# Shaping a minibinder against a GNAT acetyltransferase

An arginine at the end of a short helix was the landmark of this site, its long, positively charged side chain standing beside a patch of small residues. The target was a GNAT family acetyltransferase from Prevotellaceae, possibly a single domain of it, and the binder was a helical protein of 78 residues. All structures and binding effects here were computed and would need testing at the bench.

Target sequence: MQIKQEEKPTSGRFVAFENGVEIGQMEYEWDDKERFAITHTLVGKAYEGRGVARALLDEAVAYARQNNKKIRAVCSYVVAQFARHRAYDDVNSSK

Starting binder: GNVANAEQLRELREMAREERREIREQGYDDEDNIFLLYLLLAIEVIKRGLDEEEFREYLESEMSPEEIDIIFEAARSQ

In the starting model, the binder's helix 2 laid Phe35, Leu36, Leu39 and Leu40 along the target helix running from Ser76 to Arg84. Binder Asp32 and Glu67 formed salt bridges with that arginine, while binder Tyr28 and Asp29 reached target Gly49 and Arg54. This design was the first lead. Every replacement below was in the binder, and each mutant was built from and compared with the current lead.

## Mutant 1

Y28W + D29L + E31Y + F35L was predicted to bind far worse. Loop residue Asp29 had paired with target Arg54, which leucine cannot do, and Phe35 had covered target Ala80, Ala83 and Arg84. Tyr28 and Glu31 also gave way to larger rings. No reliable complex emerged, so the damage could not be traced to one replacement.

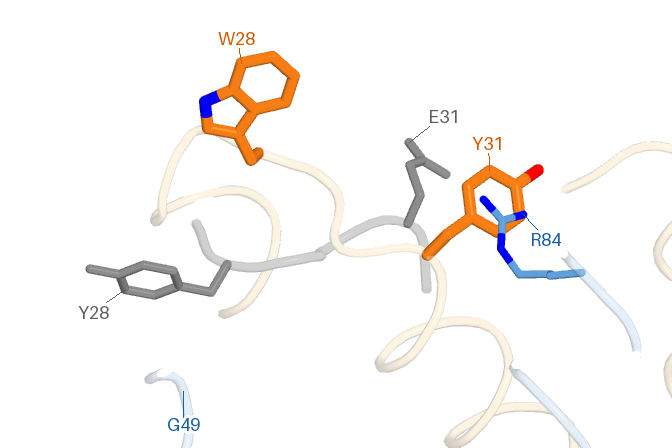
Y28W and E31Y overlaid on the earlier pose with target Gly49 and Arg84, with old side chains in gray, new ones in orange and target residues in blue. Dashes in these pictures mark polar contacts in a single prediction; some don't hold up in repeat predictions, and the text doesn't count them.

## Mutant 2

D29S + E31F + F35R + E67K was expected to hurt badly. It removed the acids that bridged to target Arg54 and Arg84 and put positive charges at binder positions 35 and 67, both beside Arg84. Repulsion was a plausible cause, although the mutant's placement was too uncertain to show it.

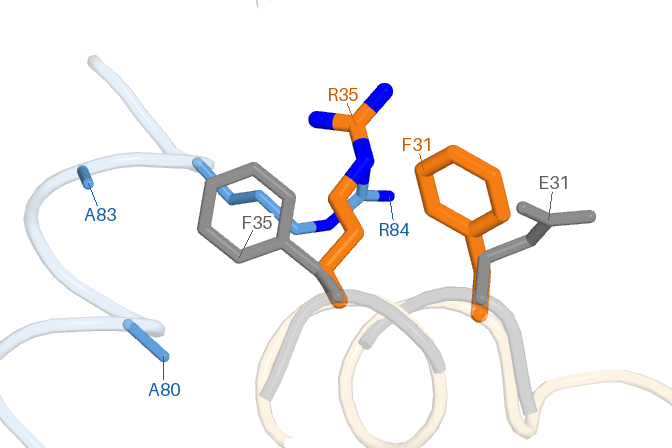
F35R and E31F on the earlier pose, with target Ala80, Ala83 and Arg84.

## Mutant 3

A6P + E18I + L39V + I70L was predicted to bind better and became the current lead. Positions 6 and 18, in helix 1, had no steady contact with the target. Val39 only grazed target Ala80, where leucine had packed against Val79 and Ala80, and Leu70 touched target Ala83 more lightly than isoleucine had.

These weaker contacts did not explain the gain. Changes elsewhere may have contributed: the binder's terminal Gln78 gained a hydrogen bond to target Ser76, and its Glu31 now bridged to Arg84.

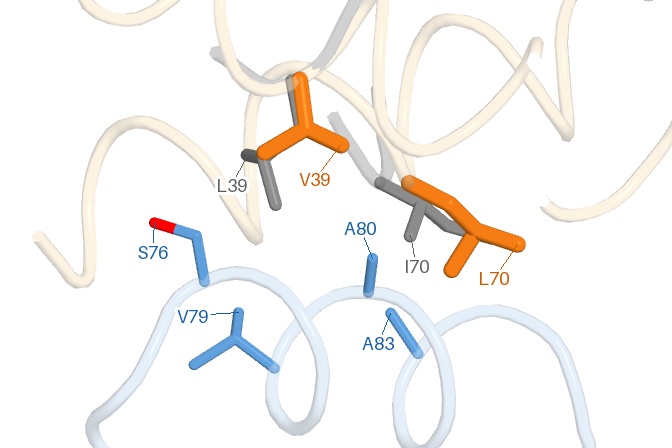
L39V and I70L with target Ser76, Val79, Ala80 and Ala83.

## Mutant 4

For N5S + Q26A + L40A, the prediction was much worse binding. Asn5 had made no lasting contact, and Gln26 and Leu40 had only brushed target Gly49 and Ser76, respectively. Such light contacts hardly accounted for the loss of a dependable pose. Leu40 may have helped support the binder's own fold.

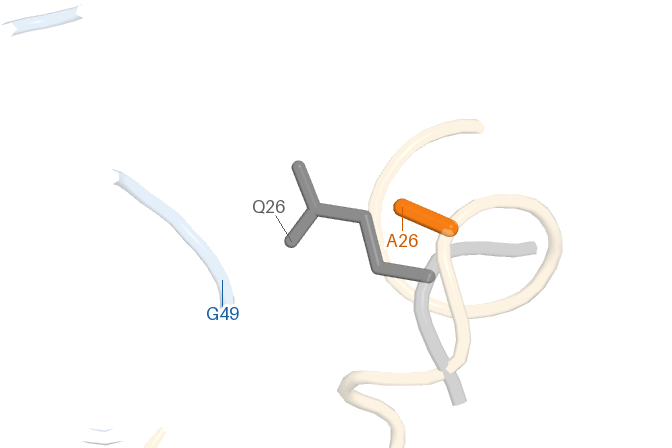
Q26A superimposed on the earlier pose beside target Gly49.

## Mutant 5

E31K + A74I + Q78F was expected to hurt severely. Lysine reversed a charge paired with target Arg84, and phenylalanine could not reproduce the side-chain hydrogen bonding of Gln78, which had reached target Ser76 and the backbone of Val74. Isoleucine added bulk to helix 4 near target Val79 and Ala83. Any of these might explain why no clear binding mode remained.

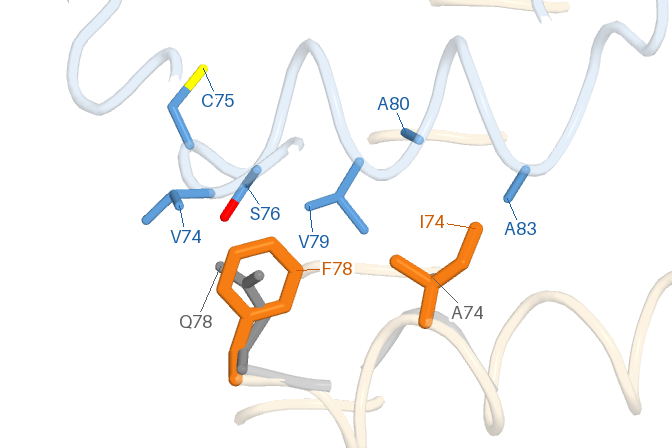
Q78F and A74I on the earlier pose, with target Val74, Cys75, Ser76, Val79, Ala80 and Ala83.

## Mutant 6

Far worse binding was also predicted for E31K + D32S + A74V. Binder Asp32 had formed a salt bridge with target Arg84 and a hydrogen bond with His85. Serine is shorter and uncharged, so together with Lys31 it probably left the arginine poorly compensated, while Val74 enlarged a small side chain at the interface edge. The complex could not be modelled with confidence.

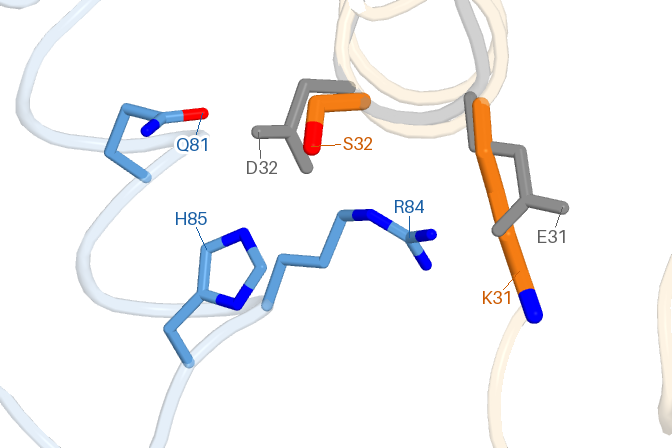
D32S and E31K placed on the earlier pose, with target Gln81, Arg84 and His85.

## Mutant 7

L36D + V39I + L70V + A74F was predicted to bind much worse, with no trustworthy pose. Leu36 had nestled against target Ser76, Tyr77 and Ala80, and aspartate there would likely pay a high price for shedding water. The other three positions had made only glancing contacts, but their share of the loss was unknown.

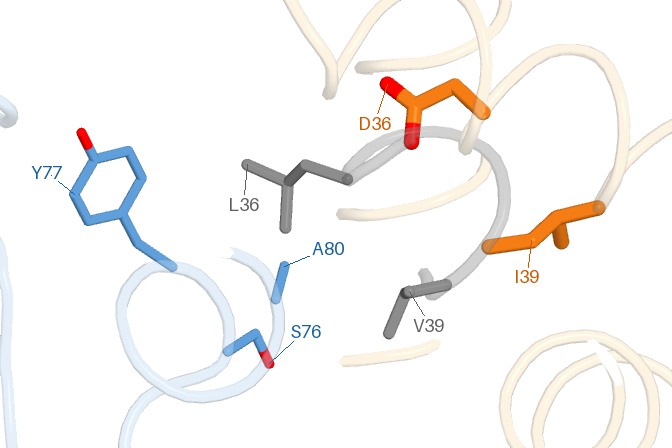
L36D and V39I on the earlier pose, with target Ser76, Tyr77 and Ala80.

## Mutant 8

E31W + E67A + L70Q + A74V was expected to hurt greatly. Both glutamates had formed salt bridges with target Arg84, and neither tryptophan nor alanine offers a negative charge. Position 70 also became polar beside target Ala83, and position 74 grew. The lost charge pairs were a reasonable, though unproven, explanation for the unresolved complex.

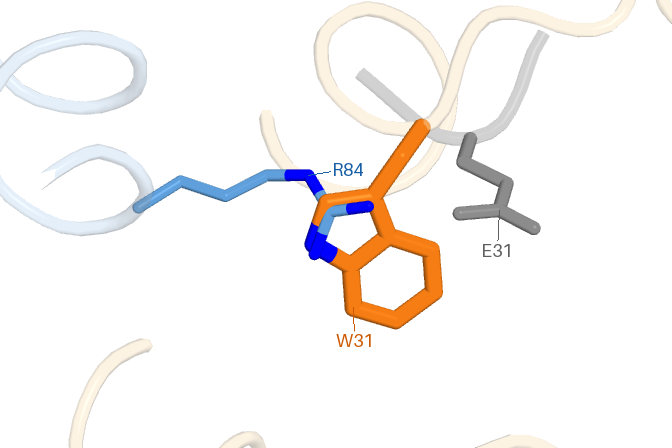
E31W overlaid on the earlier pose near target Arg84.

## Mutant 9

L36V alone was predicted to bind far worse. Valine kept the position hydrophobic, yet the binder no longer settled convincingly on the target. Being shorter, it probably could not fill the space against target Ser76, Tyr77 and Ala80 as leucine had. It also branches at the beta carbon, next to the backbone, which suits a helix less well.

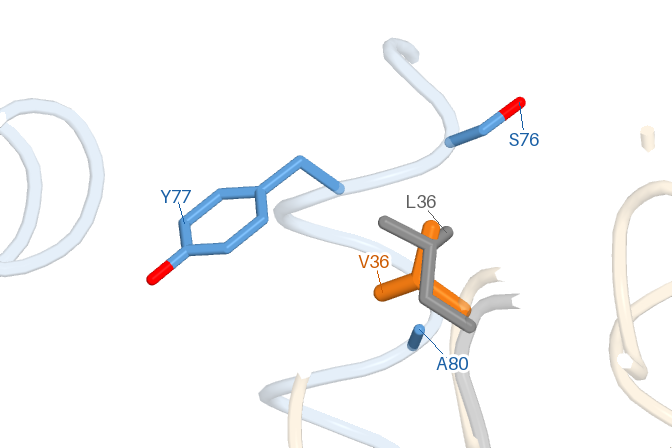
L36V on the earlier pose, with target Ser76, Tyr77 and Ala80.

## Mutant 10

With Y28Q + D32N + F35Y + Q78L, binding was expected to be much worse. The mutant lost the ring lying on the target's Gly49–Arg50–Gly51 loop, the charge of Asp32 and the polar tip of Gln78. It also added a hydroxyl to the ring covering target Ala80 and Ala83. Without a credible pose, these effects could not be separated.

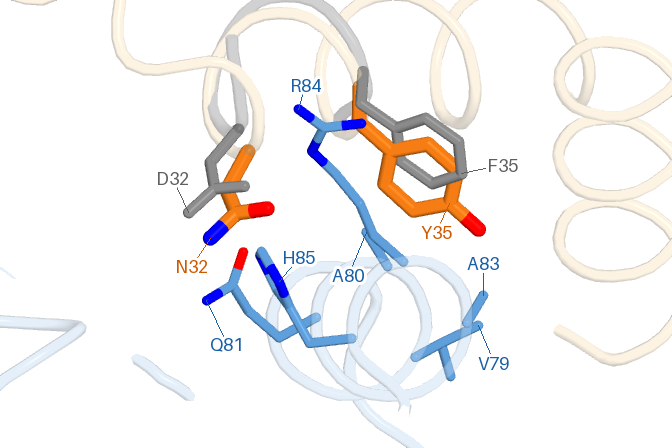
D32N and F35Y set on the earlier pose, with target Val79, Ala80, Gln81, Ala83, Arg84 and His85.

## Mutant 11

Y28F + L36I + L40A was predicted to bind far worse, and its position on the target was uncertain. Tyr28 lost only its hydroxyl, while Leu40 was trimmed near target Ser76. Isoleucine matches leucine in size but is beta-branched like valine, so the result was consistent with a need for leucine's shape at position 36, without proving it.

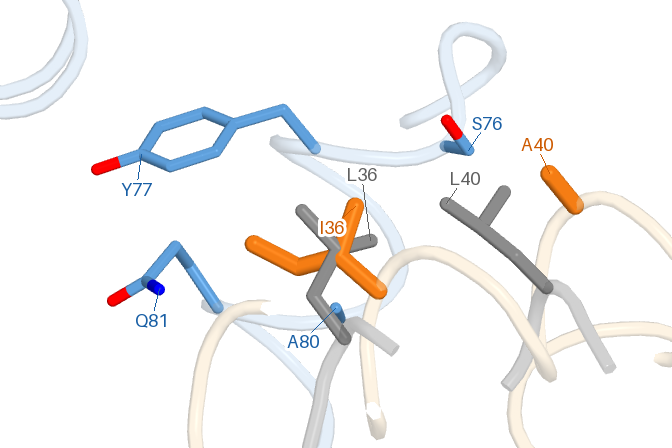
L36I and L40A with target Ser76, Tyr77, Ala80 and Gln81.

## Mutant 12

I18E + E31D + V39F was expected to help, and this mutant took over as the current lead. Where Val39 had scarcely reached target Ala80, phenylalanine packed against Ser76 and Val79. A broad ring plausibly covered this surface of small side chains more fully, although its effect was not isolated.

Position 18 returned to glutamate, still away from the target. The shorter Asp31 gave up the salt bridge with target Arg84, and binder Gln78 lost its hydrogen bond to Ser76, so neither interaction appeared essential.

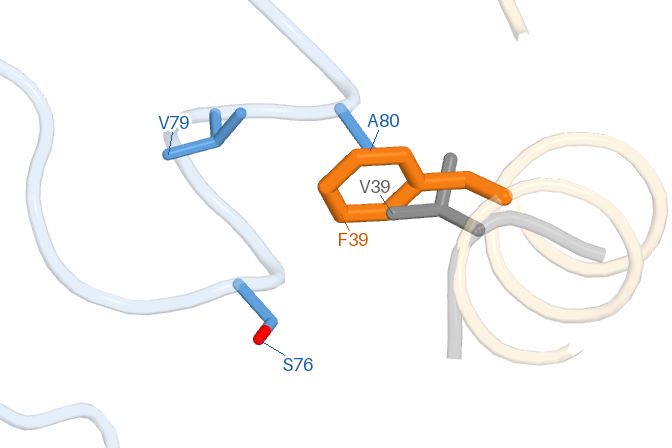
V39F with target Ser76, Val79 and Ala80.

## Mutant 13

A large turn for the worse was predicted for Y28Q + D31W + E67D + L70F. Glutamine again displaced the ring on the target's glycine-rich loop, and Asp67 may have been too short to reach target Arg84. Large aromatics at positions 31 and 70 could also have crowded Arg84 and Ala83. No well-defined complex was available to decide among these explanations.

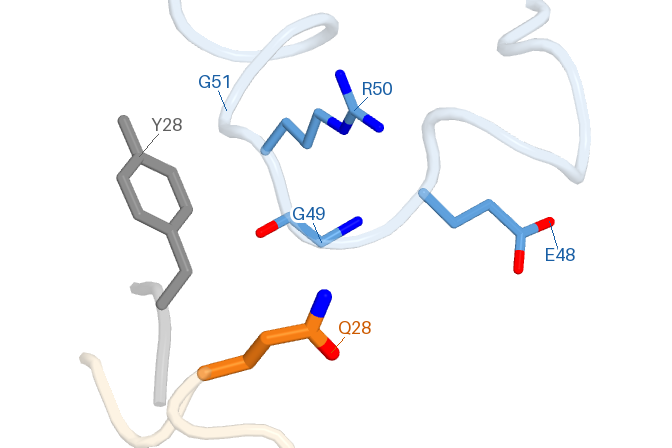
Y28Q on the earlier pose, with target Glu48, Gly49, Arg50 and Gly51.

## Mutant 14

L36V, now in the lead carrying Phe39, was again expected to hurt badly. Leu36 had still packed against target Ser76, Tyr77 and Ala80, and shortening it left the pose in doubt. The larger ring one helical turn away evidently could not compensate.

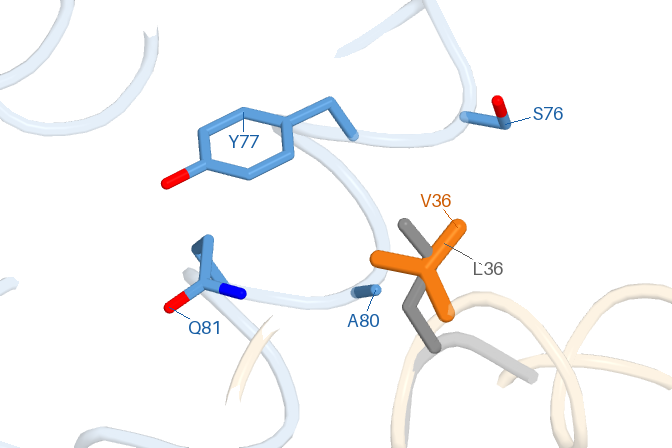
L36V with target Ser76, Tyr77, Ala80 and Gln81.

## Mutant 15

Q26A was predicted to leave binding about the same, and the current lead was kept. Gln26, in helix 1, had just touched target Gly49, whereas alanine made no steady contact. That touch seemed to be worth little, which hinted that N5S or L40A had mattered more in mutant 4.

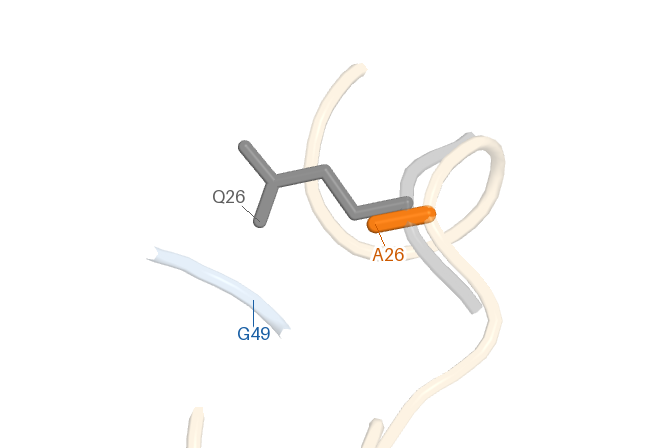
Q26A beside target Gly49.

## Mutant 16

Q26A + L36V + L40A was predicted to bind much worse and yielded no dependable complex. Q26A had been neutral alone, whereas L36V had been damaging alone. Poorer packing against target Ser76, Tyr77 and Ala80 was therefore a sufficient explanation, and the cost of trimming Leu40 remained open.

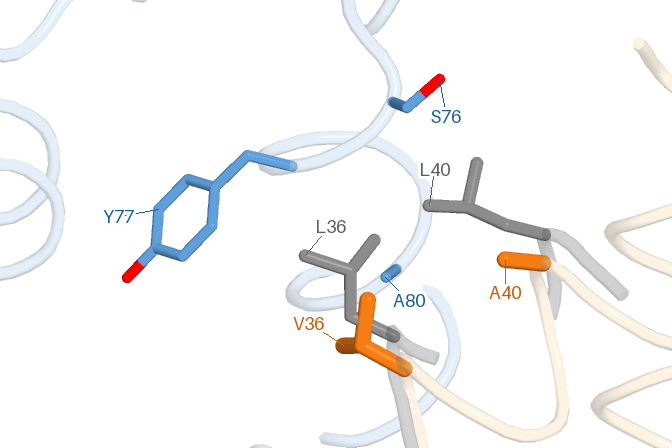
L36V and L40A overlaid on the earlier pose, with target Ser76, Tyr77 and Ala80.

## Mutant 17

D30K was expected to help and gave the new current lead. Neither aspartate nor lysine at this position in helix 2 made steady contact with the target, although binder Gln26 now packed against target Gly49. The contacts offered little explanation. Lysine may have eased repulsion within the binder's run of aspartates from 29 to 32, steadying the start of the helix.

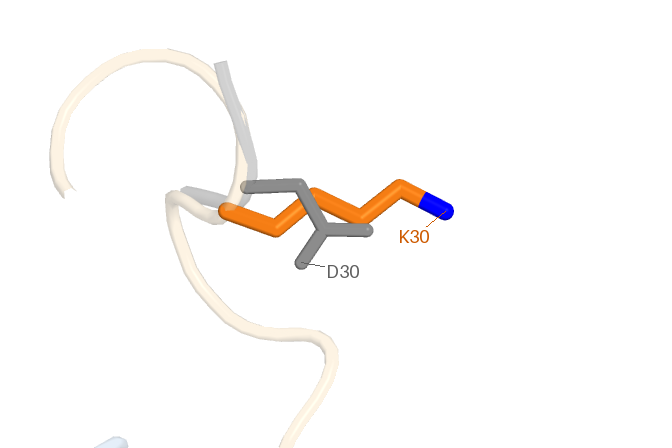
D30K, with no target residue close enough to be drawn.

## Mutant 18

D31N + F35L + F39M + L40V was predicted to bind far worse. Phe35 and Phe39 had together covered target Ser76, Val79, Ala80, Ala83 and Arg84, and their replacements lacked flat rings. Positions 31 and 40 had been only marginal contacts. Reduced packing was a likely cause, but the mutant had no secure pose to confirm it.

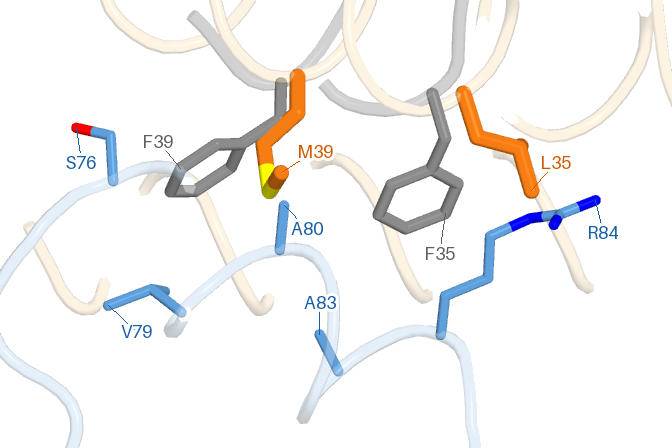
F35L and F39M on the earlier pose, with target Ser76, Val79, Ala80, Ala83 and Arg84.

## What the target favored

Mutant 17 was the best design overall. It carried A6P, D30K, E31D, L39F and I70L, had a confidently modelled interface, and was predicted to bind far better than the starting design.

Final binder: GNVANPEQLRELREMAREERREIREQGYDKDDNIFLLYFLLAIEVIKRGLDEEEFREYLESEMSPEEIDLIFEAARSQ

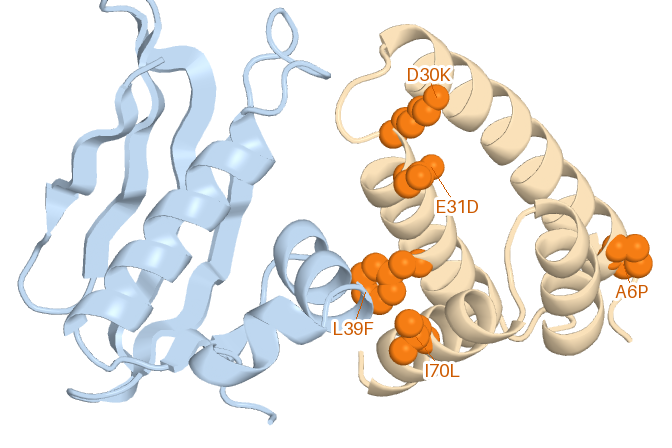
The final complex, with the target in pale blue, the binder in pale orange and side chains that differ from the start as orange spheres.

The predictions favored a hydrophobic stripe on binder helix 2, with Phe35, Leu36 and Phe39 covering the target helix from Ser76 to Arg84. The evidence was firmest for leucine at position 36, where valine alone was very damaging. Position 39 accepted several hydrophobic side chains, with phenylalanine in the best design.

Around this stripe, the favored designs kept binder Asp32 and Glu67 paired with target Arg84, Asp29 paired with Arg54, and the ring of Tyr28 on the Gly49–Gly51 loop. These residues, like Phe35 and Leu40, were changed only in combinations, so their individual worth was inferred. Away from the target, lysine was preferred to aspartate at position 30.

The predictions argued against shortening Leu36 and, less directly, against making it branched near the backbone or charged, giving up Phe35, removing the acids at positions 29, 32 and 67, or placing positive charge beside the target's Arg84.